The starting design is a 64-residue helical minibinder directed at a DUF6998 domain-containing protein from an unclassified Synechococcus. Every structure and every effect on binding described here is computed, not measured.

Target sequence: MNNSKVRQLIQELFKISNQLEAALPGRGLLPAGQQLGNLGEQLIADRFGLELTPPMRKGIDAHTADGTKVQIKTTTSRGVGIPLGHGQPDDDIYLLAGLLQANGTCEVIFNGPMVLAWSIRQPTPKSGGVAFVSRGPLERLARKIPLELQLQPSCSALAYQKKALN

Starting design: SEEEREAREALIRLRKELIRLVMEEMKGEGDPEDQKRVEEELEIARRRYEIIYERFERIRRRER

Co-folded model of the target and the binder:
């Protein structure tokens, strides 16, 4: 995938969305929703060499080449939190949380076992609604995760980037 | 091989221990002596994981 062209298009999307929001304040015209989620998901999957589950399929979003299960969640600065689902995840599931930025990049703000993010979730309703985690606590937790518990970026992605620069 | 399987199982146990210790550190409760002890245990578990991981990788390369 040509990340440079996609990055440029995301920049234009944010630029136009900001102009629309300025012209029609309060109409919810800033970038959001599932379309943004899909963009961030693809950017993260490319960086880590993940195989994405087909669209509209429920369950695990992706896996590594060796079969490690990965959930990918994307937000923007306007997000209300990162959804974690209805129940405690298995301890072998990883979470990659990304922040899709106006400059067209997706910053990884959490990389580690999803059960750790689950442990700092916001209080959920008694009836078991979707659990959320706030970005601040999640980012603070991310700084404490040892490298041994993190996914590594793809070696193929790194090699491709080096070839493109040379 | 039996050697590879034993190393893999040890890594799985150490990974679970690492997760448990990170959770203990995150609670941030109790006195500073308990927090320091958890941090020390975490560093020991990380070192053990690294040692076993290097052994596991050597076995895999040798058996390729």
């Amino acid at each position: 995938m040509n990340n440079s062209k996609v990055r440029q298009l995301i920049q234009e999307l944010f630029k136009i969305s900001n102009q629309l929001e300025a012209a029609l304040p309060g109409r919810g015209l800033l970038p959001a929703g599932q379309q943004l989620g899909n963009l961030g998901e693809q950017l993260i999957a490319d960086r880590f060499g993940l195989e994405l589950t087909p669209p509209m399929r429920k369950g695990i979003d992706a896996h590594t080449a060796d079969g490690t299960k990965v959930q990918i969640k994307t937000t923007t600065s306007r997000g209300v939190g990162i959804p974690l689902g209805h129940g405690q995840p298995d301890d072998d599931i990883y979470l990659l949380a990304g922040l899709l930025q106006a400059n067209g990049t997706c910053e990884v703000i959490f990389n580690g076992p999803m059960v750790l993010a689950w442990s700092i979730r916001q209080p959920t309703p008694k009836s078991g609604g979707v659990a959320f985690v706030s970005r601040g606590p999640l980012e603070r937790l991310a700084r404490k995760i040892p490298l041994e518990l993190q996914l590594q970026p793809s070696c193929s992605a790194l090699a491709y980037q080096k070839k493109a620069l040379n | 091989s039996e050697e590879e399987r034993e190393a893999r199982e040890a890594l799985i146990r150490l990974r679970k221990e690492l997760i448990r210790l990170v959770m203990e550190e995150m609670k941030g409760e109790g006195d500073p002596e308990d927090q320091k002890r958890v941090e020390e245990e975490l560093e020991i578990a990380r070192r053990r994981y690294e040692i076993i991981y290097e052994r596991f990788e050597r076995i895999r390369r040798r058996e390729r």

On the binder's first helix, Arg15 hydrogen-bonds to the target's Tyr94 and Asp91 backbone. Leu18, Ile19, Val22, Met23 and Met26 cover a hydrophobic surface formed by target Pro113, Val115, Leu116, Leu141, Pro146 and Leu149. From the second helix, Arg46 lies against target Pro146 and forms a salt bridge with Glu148, which Tyr49 also touches. Each mutant is compared with the template, the best design up to that point.

## Mutant 1

Met26Ile with Arg46Tyr comes out far behind in the prediction. No reliable complex emerges. Tyrosine cannot reproduce the salt bridge to target Glu148, and isoleucine has less reach toward Leu141, so either mutation could be responsible.

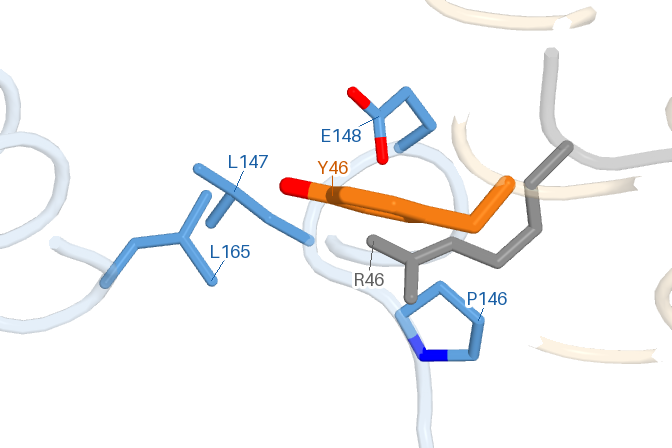
Arg46Tyr near target Pro146, Leu147 and Glu148, with the old side chain gray, the new one orange and target residues blue. Each close-up shows one of several predicted models, with close polar atoms joined by dashes; the discussion ignores those that don't recur across predictions.

## Mutant 2

Lys16Ala and Arg46His sharply reduce predicted binding. The binder's placement becomes uncertain. Lys16 only grazes target Asp91, so the likelier cause is the short, mostly neutral histidine facing Glu148.

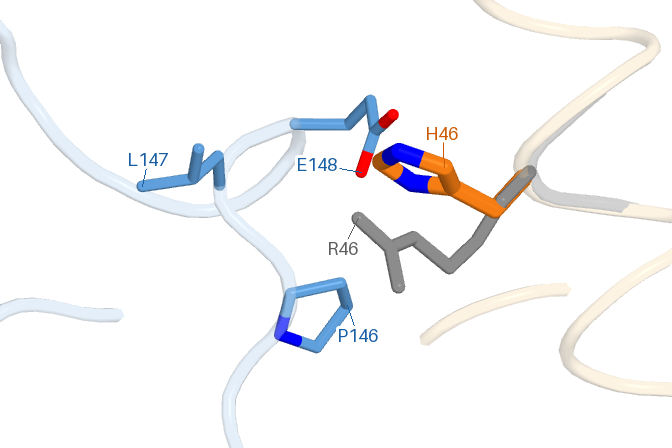
Arg46His laid onto the template's pose, beside target Pro146 and Glu148.

## Mutant 3

With Tyr49His alone, predicted binding is reduced. The model no longer settles on a pose, suggesting that the larger tyrosine ring provides useful packing against target Glu148.

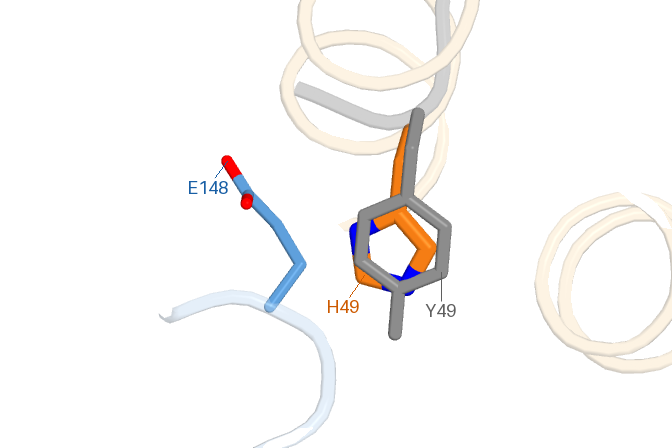
Tyr49His beside target Glu148.

## Mutant 4

Ala10Ile with Met23Phe falls behind in the prediction. Position 10 makes no lasting target contact either way. Phe23 keeps target Leu116 but exchanges Val115 for Ser119, and its rigid ring may fit this helix poorly.

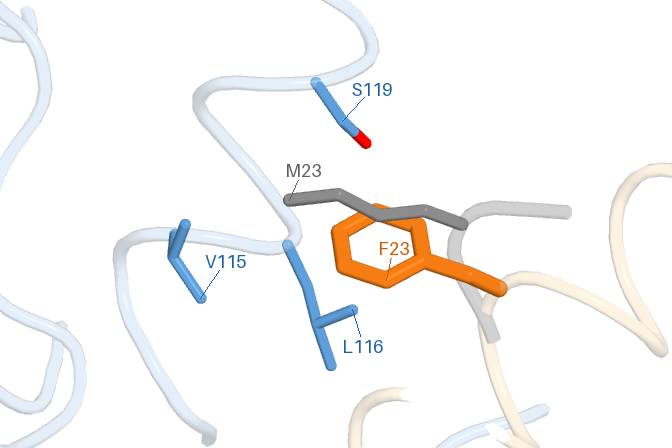
Met23Phe with target Val115, Leu116 and Ser119.

## Mutant 5

Lys16His lowers predicted binding. Histidine brushes target Asp91 much as lysine does, but the binder shifts and its Ile19 loses target Leu116. The local contacts do not explain the shift.

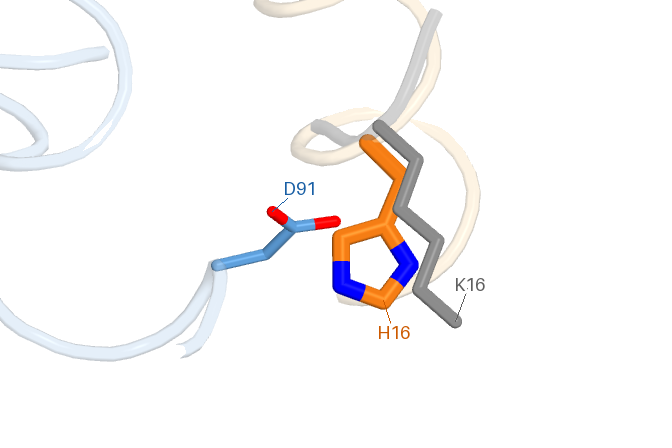
Lys16His beside target Asp91.

## Mutant 6

Arg8Glu with Met26Tyr comes out ahead in the prediction and becomes the template. Whereas Met26 meets only target Leu141, Tyr26 also reaches Ile120, Arg140 and Lys144. A broad ring suits such a site, where long basic side chains offer their aliphatic stems for packing. Binder Val22 gains Lys144, and Met23 trades Val115 for Ser119 and Ile120. Position 8 stays off the interface, so tyrosine is the probable contributor, though it is not tested alone.

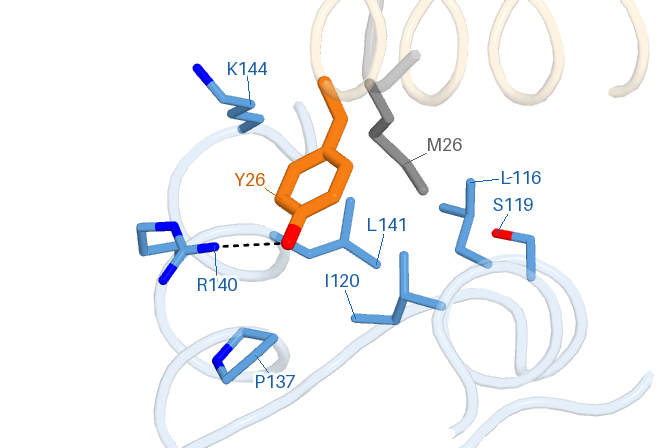
Met26Tyr among target Ile120, Arg140, Leu141 and Lys144.

## Mutant 7

Predicted binding drops steeply with Lys16Met and Val22Pro. No convincing pose remains. Val22 sits against target Leu116, Lys144 and Pro146, and a proline here probably distorts the binder's main interface helix.

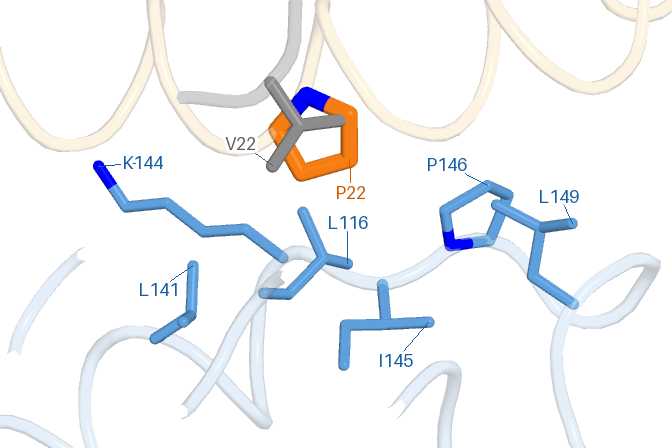
Val22Pro with target Leu116, Lys144 and Pro146.

## Mutant 8

Ile19Leu and Tyr26Leu put the design behind in the prediction. Leu19 trades target Leu149 for Asp91, while Leu26 retains only Leu141. The binder shifts and, despite some new contacts elsewhere, Arg15 loses its hydrogen bond to the Asp91 backbone. The result is consistent with a need for breadth at position 26, although Leu19 may share the cost.

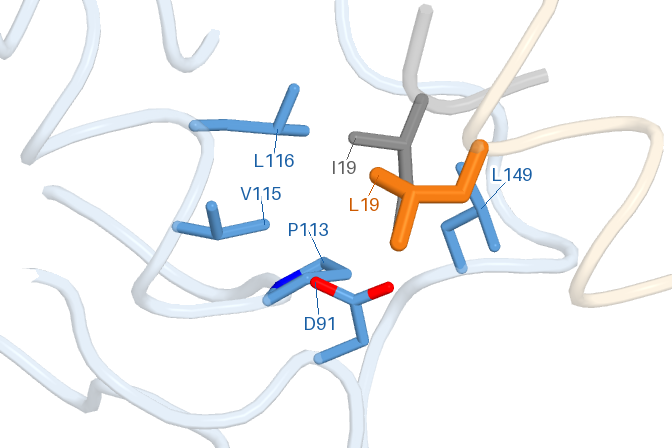
Ile19Leu with target Asp91, Pro113, Val115, Leu116 and Leu149.

## Mutant 9

For Arg15Ile with Lys16Arg, predicted binding is reduced. The binder adopts a different pose, with Ile15 against target Ile16, Ser17, Leu20 and Ala32, and its Arg16 against target Pro31 and Gln35. Isoleucine's side chain cannot hydrogen-bond to Asp91, which may release the original pose.

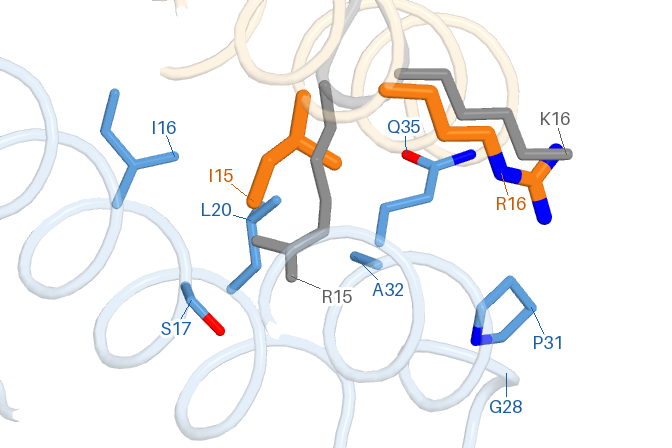
Arg15Ile and Lys16Arg near target Ile16, Ser17, Leu20, Pro31, Ala32 and Gln35, with the old binder laid onto the new pose.

## Mutant 10

Met23Asn with Arg46His ends far behind in the prediction. The complex is poorly defined. Asparagine brings a polar amide to the largely hydrophobic patch around target Leu116, Ile120 and Leu141, while histidine again removes the charge facing Glu148.

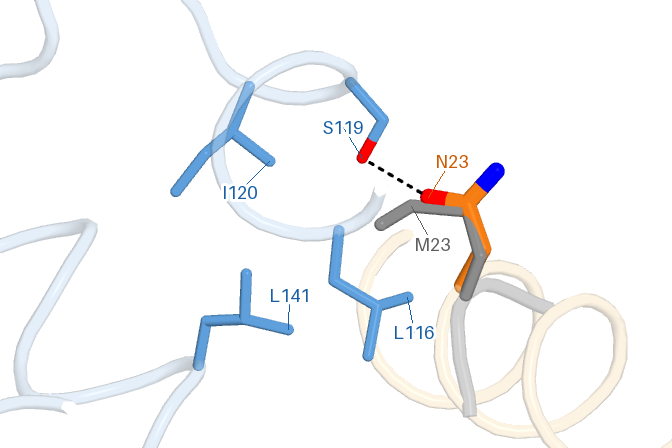
Met23Asn with target Leu116, Ser119, Ile120 and Leu141.

## Mutant 11

Lys16Glu reduces predicted binding. The binder takes another pose, in which Glu16 skims target Gln35. Since neutral histidine also does worse here, lysine's positive charge near Asp91 may help orient the binder despite minimal contact.

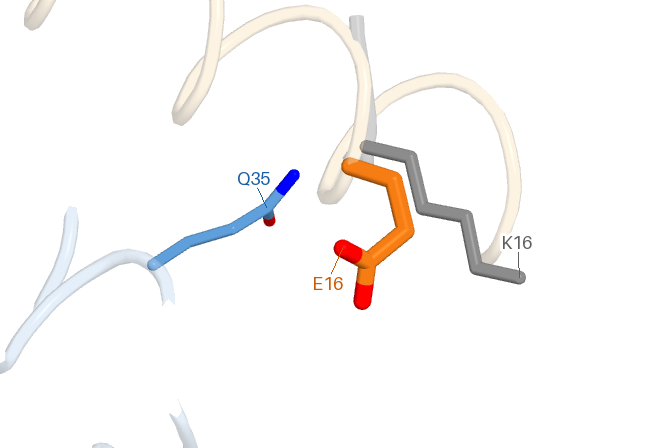
Lys16Glu near target Gln35, with the old binder laid onto the new pose.

## Mutant 12

Arg46Lys leaves predicted binding greatly reduced. Lysine still lies against target Pro146 and Glu148, but the salt bridge is gone. New contacts from binder Arg15 to Leu149 and binder Glu50 to Glu148 do not compensate. Charge alone seems insufficient here, and arginine's reach and forked guanidinium group probably matter.

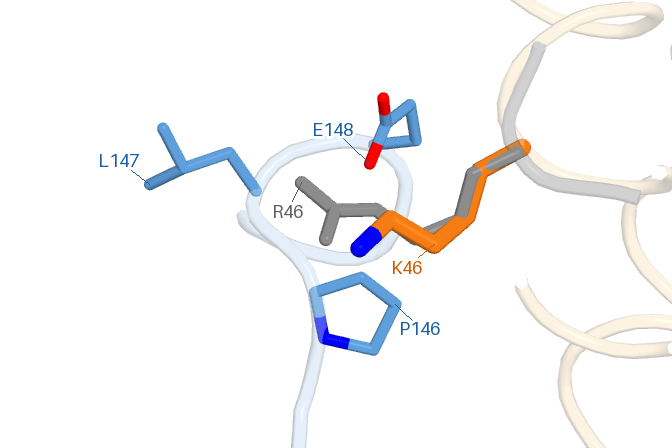
Arg46Lys with target Pro146, Leu147 and Glu148.

## Mutant 13

Met23Ala improves predicted binding and is carried into the template. Methionine contacts target Leu116, Ser119, Ile120 and Leu141, whereas alanine only just reaches Leu116 and Ser119. The contacts do not explain the gain, but a small, helix-favoring residue may relieve crowding beside binder Tyr26.

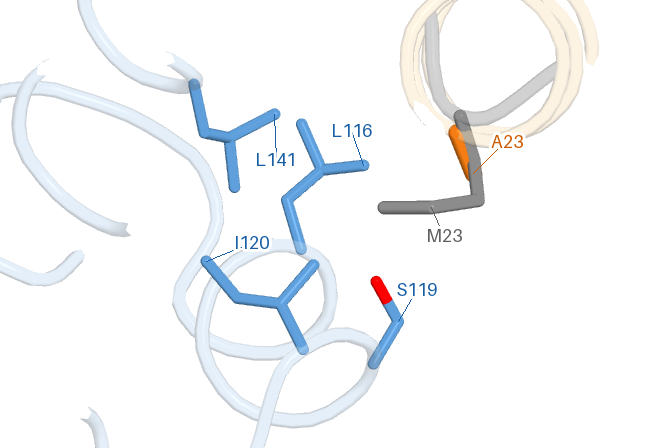
Met23Ala with target Leu116, Ser119, Ile120 and Leu141.

## Mutant 14

The prediction places Arg15Ala far behind. Without arginine's hydrogen bonds to target Tyr94 and the Asp91 backbone, no dependable pose is found. This single mutation points to Arg15 as an anchor.

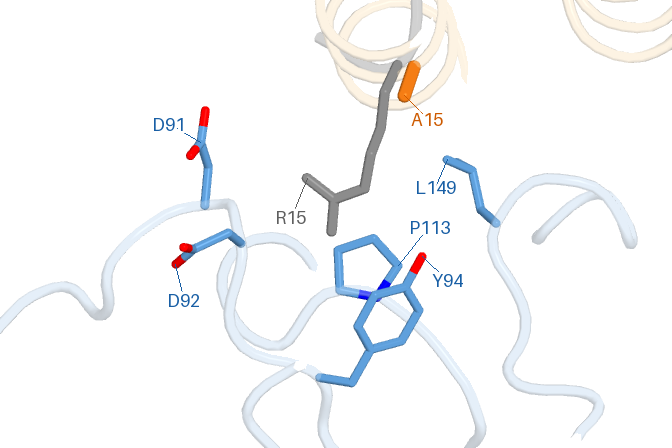
Arg15Ala laid onto the template's pose, near target Asp91 and Tyr94.

## Mutant 15

Glu25Lys with Tyr49Glu causes a large fall in predicted binding. The binder has no clear placement. Both mutations set like charges together, Lys25 by target Lys144 and Glu49 by target Glu148, so repulsion at either site is plausible.

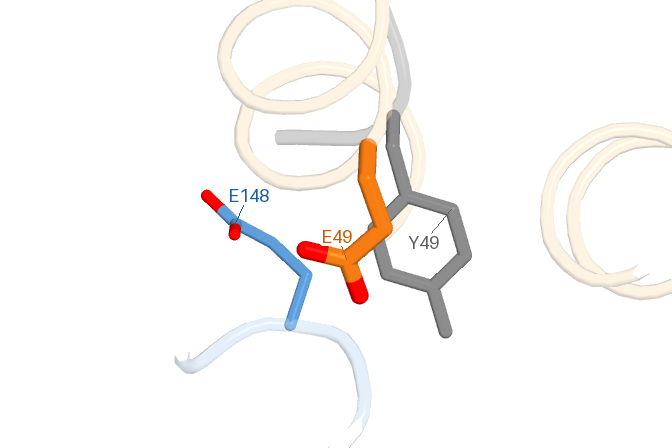
Tyr49Glu laid onto the template's pose, beside target Glu148.

## Mutant 16

Leu18Met with Glu50Arg moves ahead in the prediction, and both mutations join the template. Met18 keeps target Leu149 and adds Glu148, although binder Ile19 loses Leu149. At position 50, a like-charge encounter with Glu148 becomes a salt bridge. That reversal is an appealing explanation, but neither mutation is isolated.

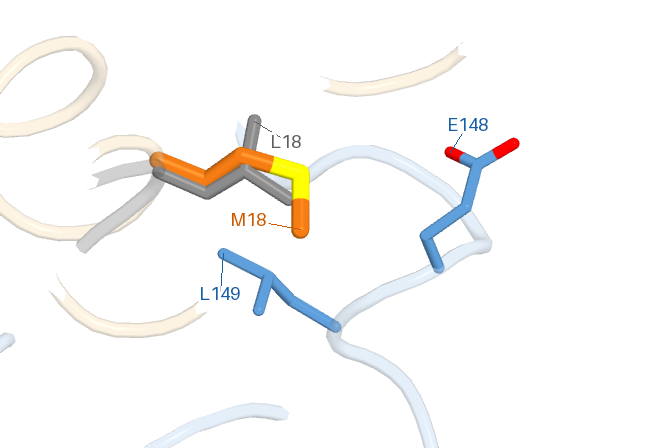
Leu18Met with target Glu148 and Leu149.

## Mutant 17

With Tyr26Asp and Arg46Met, the design trails far behind in the prediction. No trustworthy complex is obtained. Aspartate is too short to match tyrosine's packing or its hydrogen bond to the target's Pro137 backbone, and methionine cannot form the Glu148 salt bridge.

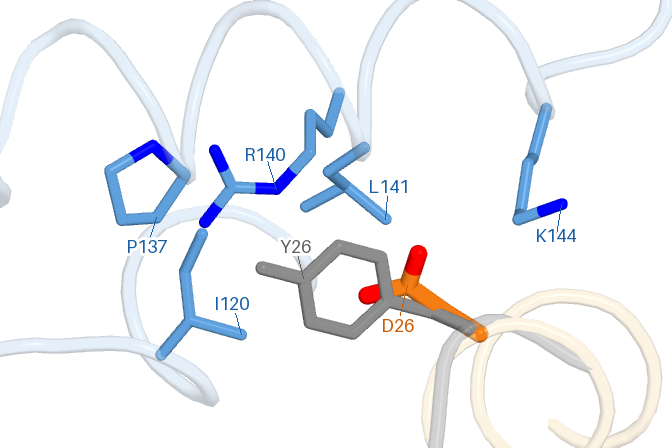
Tyr26Asp laid onto the template's pose, among target Ile120, Pro137, Arg140, Leu141 and Lys144.

## The resulting design and its interface

The best design is mutant 16, carrying Arg8Glu, Leu18Met, Met23Ala, Met26Tyr and Glu50Arg. It comes out far ahead of the starting design in the prediction, and its interface is modelled with confidence.

Final design: SEEEREAEEALIRLRKEMIRLVAEEYKGEGDPEDQKRVEEELEIARRRYRIIYERFERIRRRER

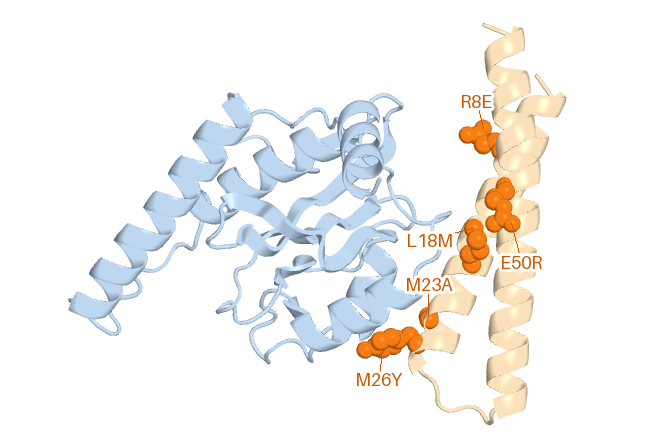
The final complex, with the target pale blue, the binder pale orange and side chains that differ from the start as orange spheres.

The predictions favor a hydrophobic center held between arginine anchors. Binder Arg15 engages the target's Asp91 backbone and Tyr94, while Arg46 pairs with Glu148, supported by Tyr49 and Arg50. Between them, Met18, Ile19 and Val22 cover the surface around target Leu116, Pro146 and Leu149. Position 26 appears to want a broad aromatic side chain against target Ile120, Arg140, Leu141 and Lys144, with Glu25 beside Lys144. Position 23 does best with small alanine, and position 16 with lysine.

The predictions argue most directly against replacing Arg15 or Arg46, the latter even with lysine, and against exchanging Lys16 or Tyr49. Paired mutations suggest, less certainly, avoiding proline in the first helix, bulky or polar residues at position 23, smaller side chains at position 26, and like charges facing target Lys144 or Glu148.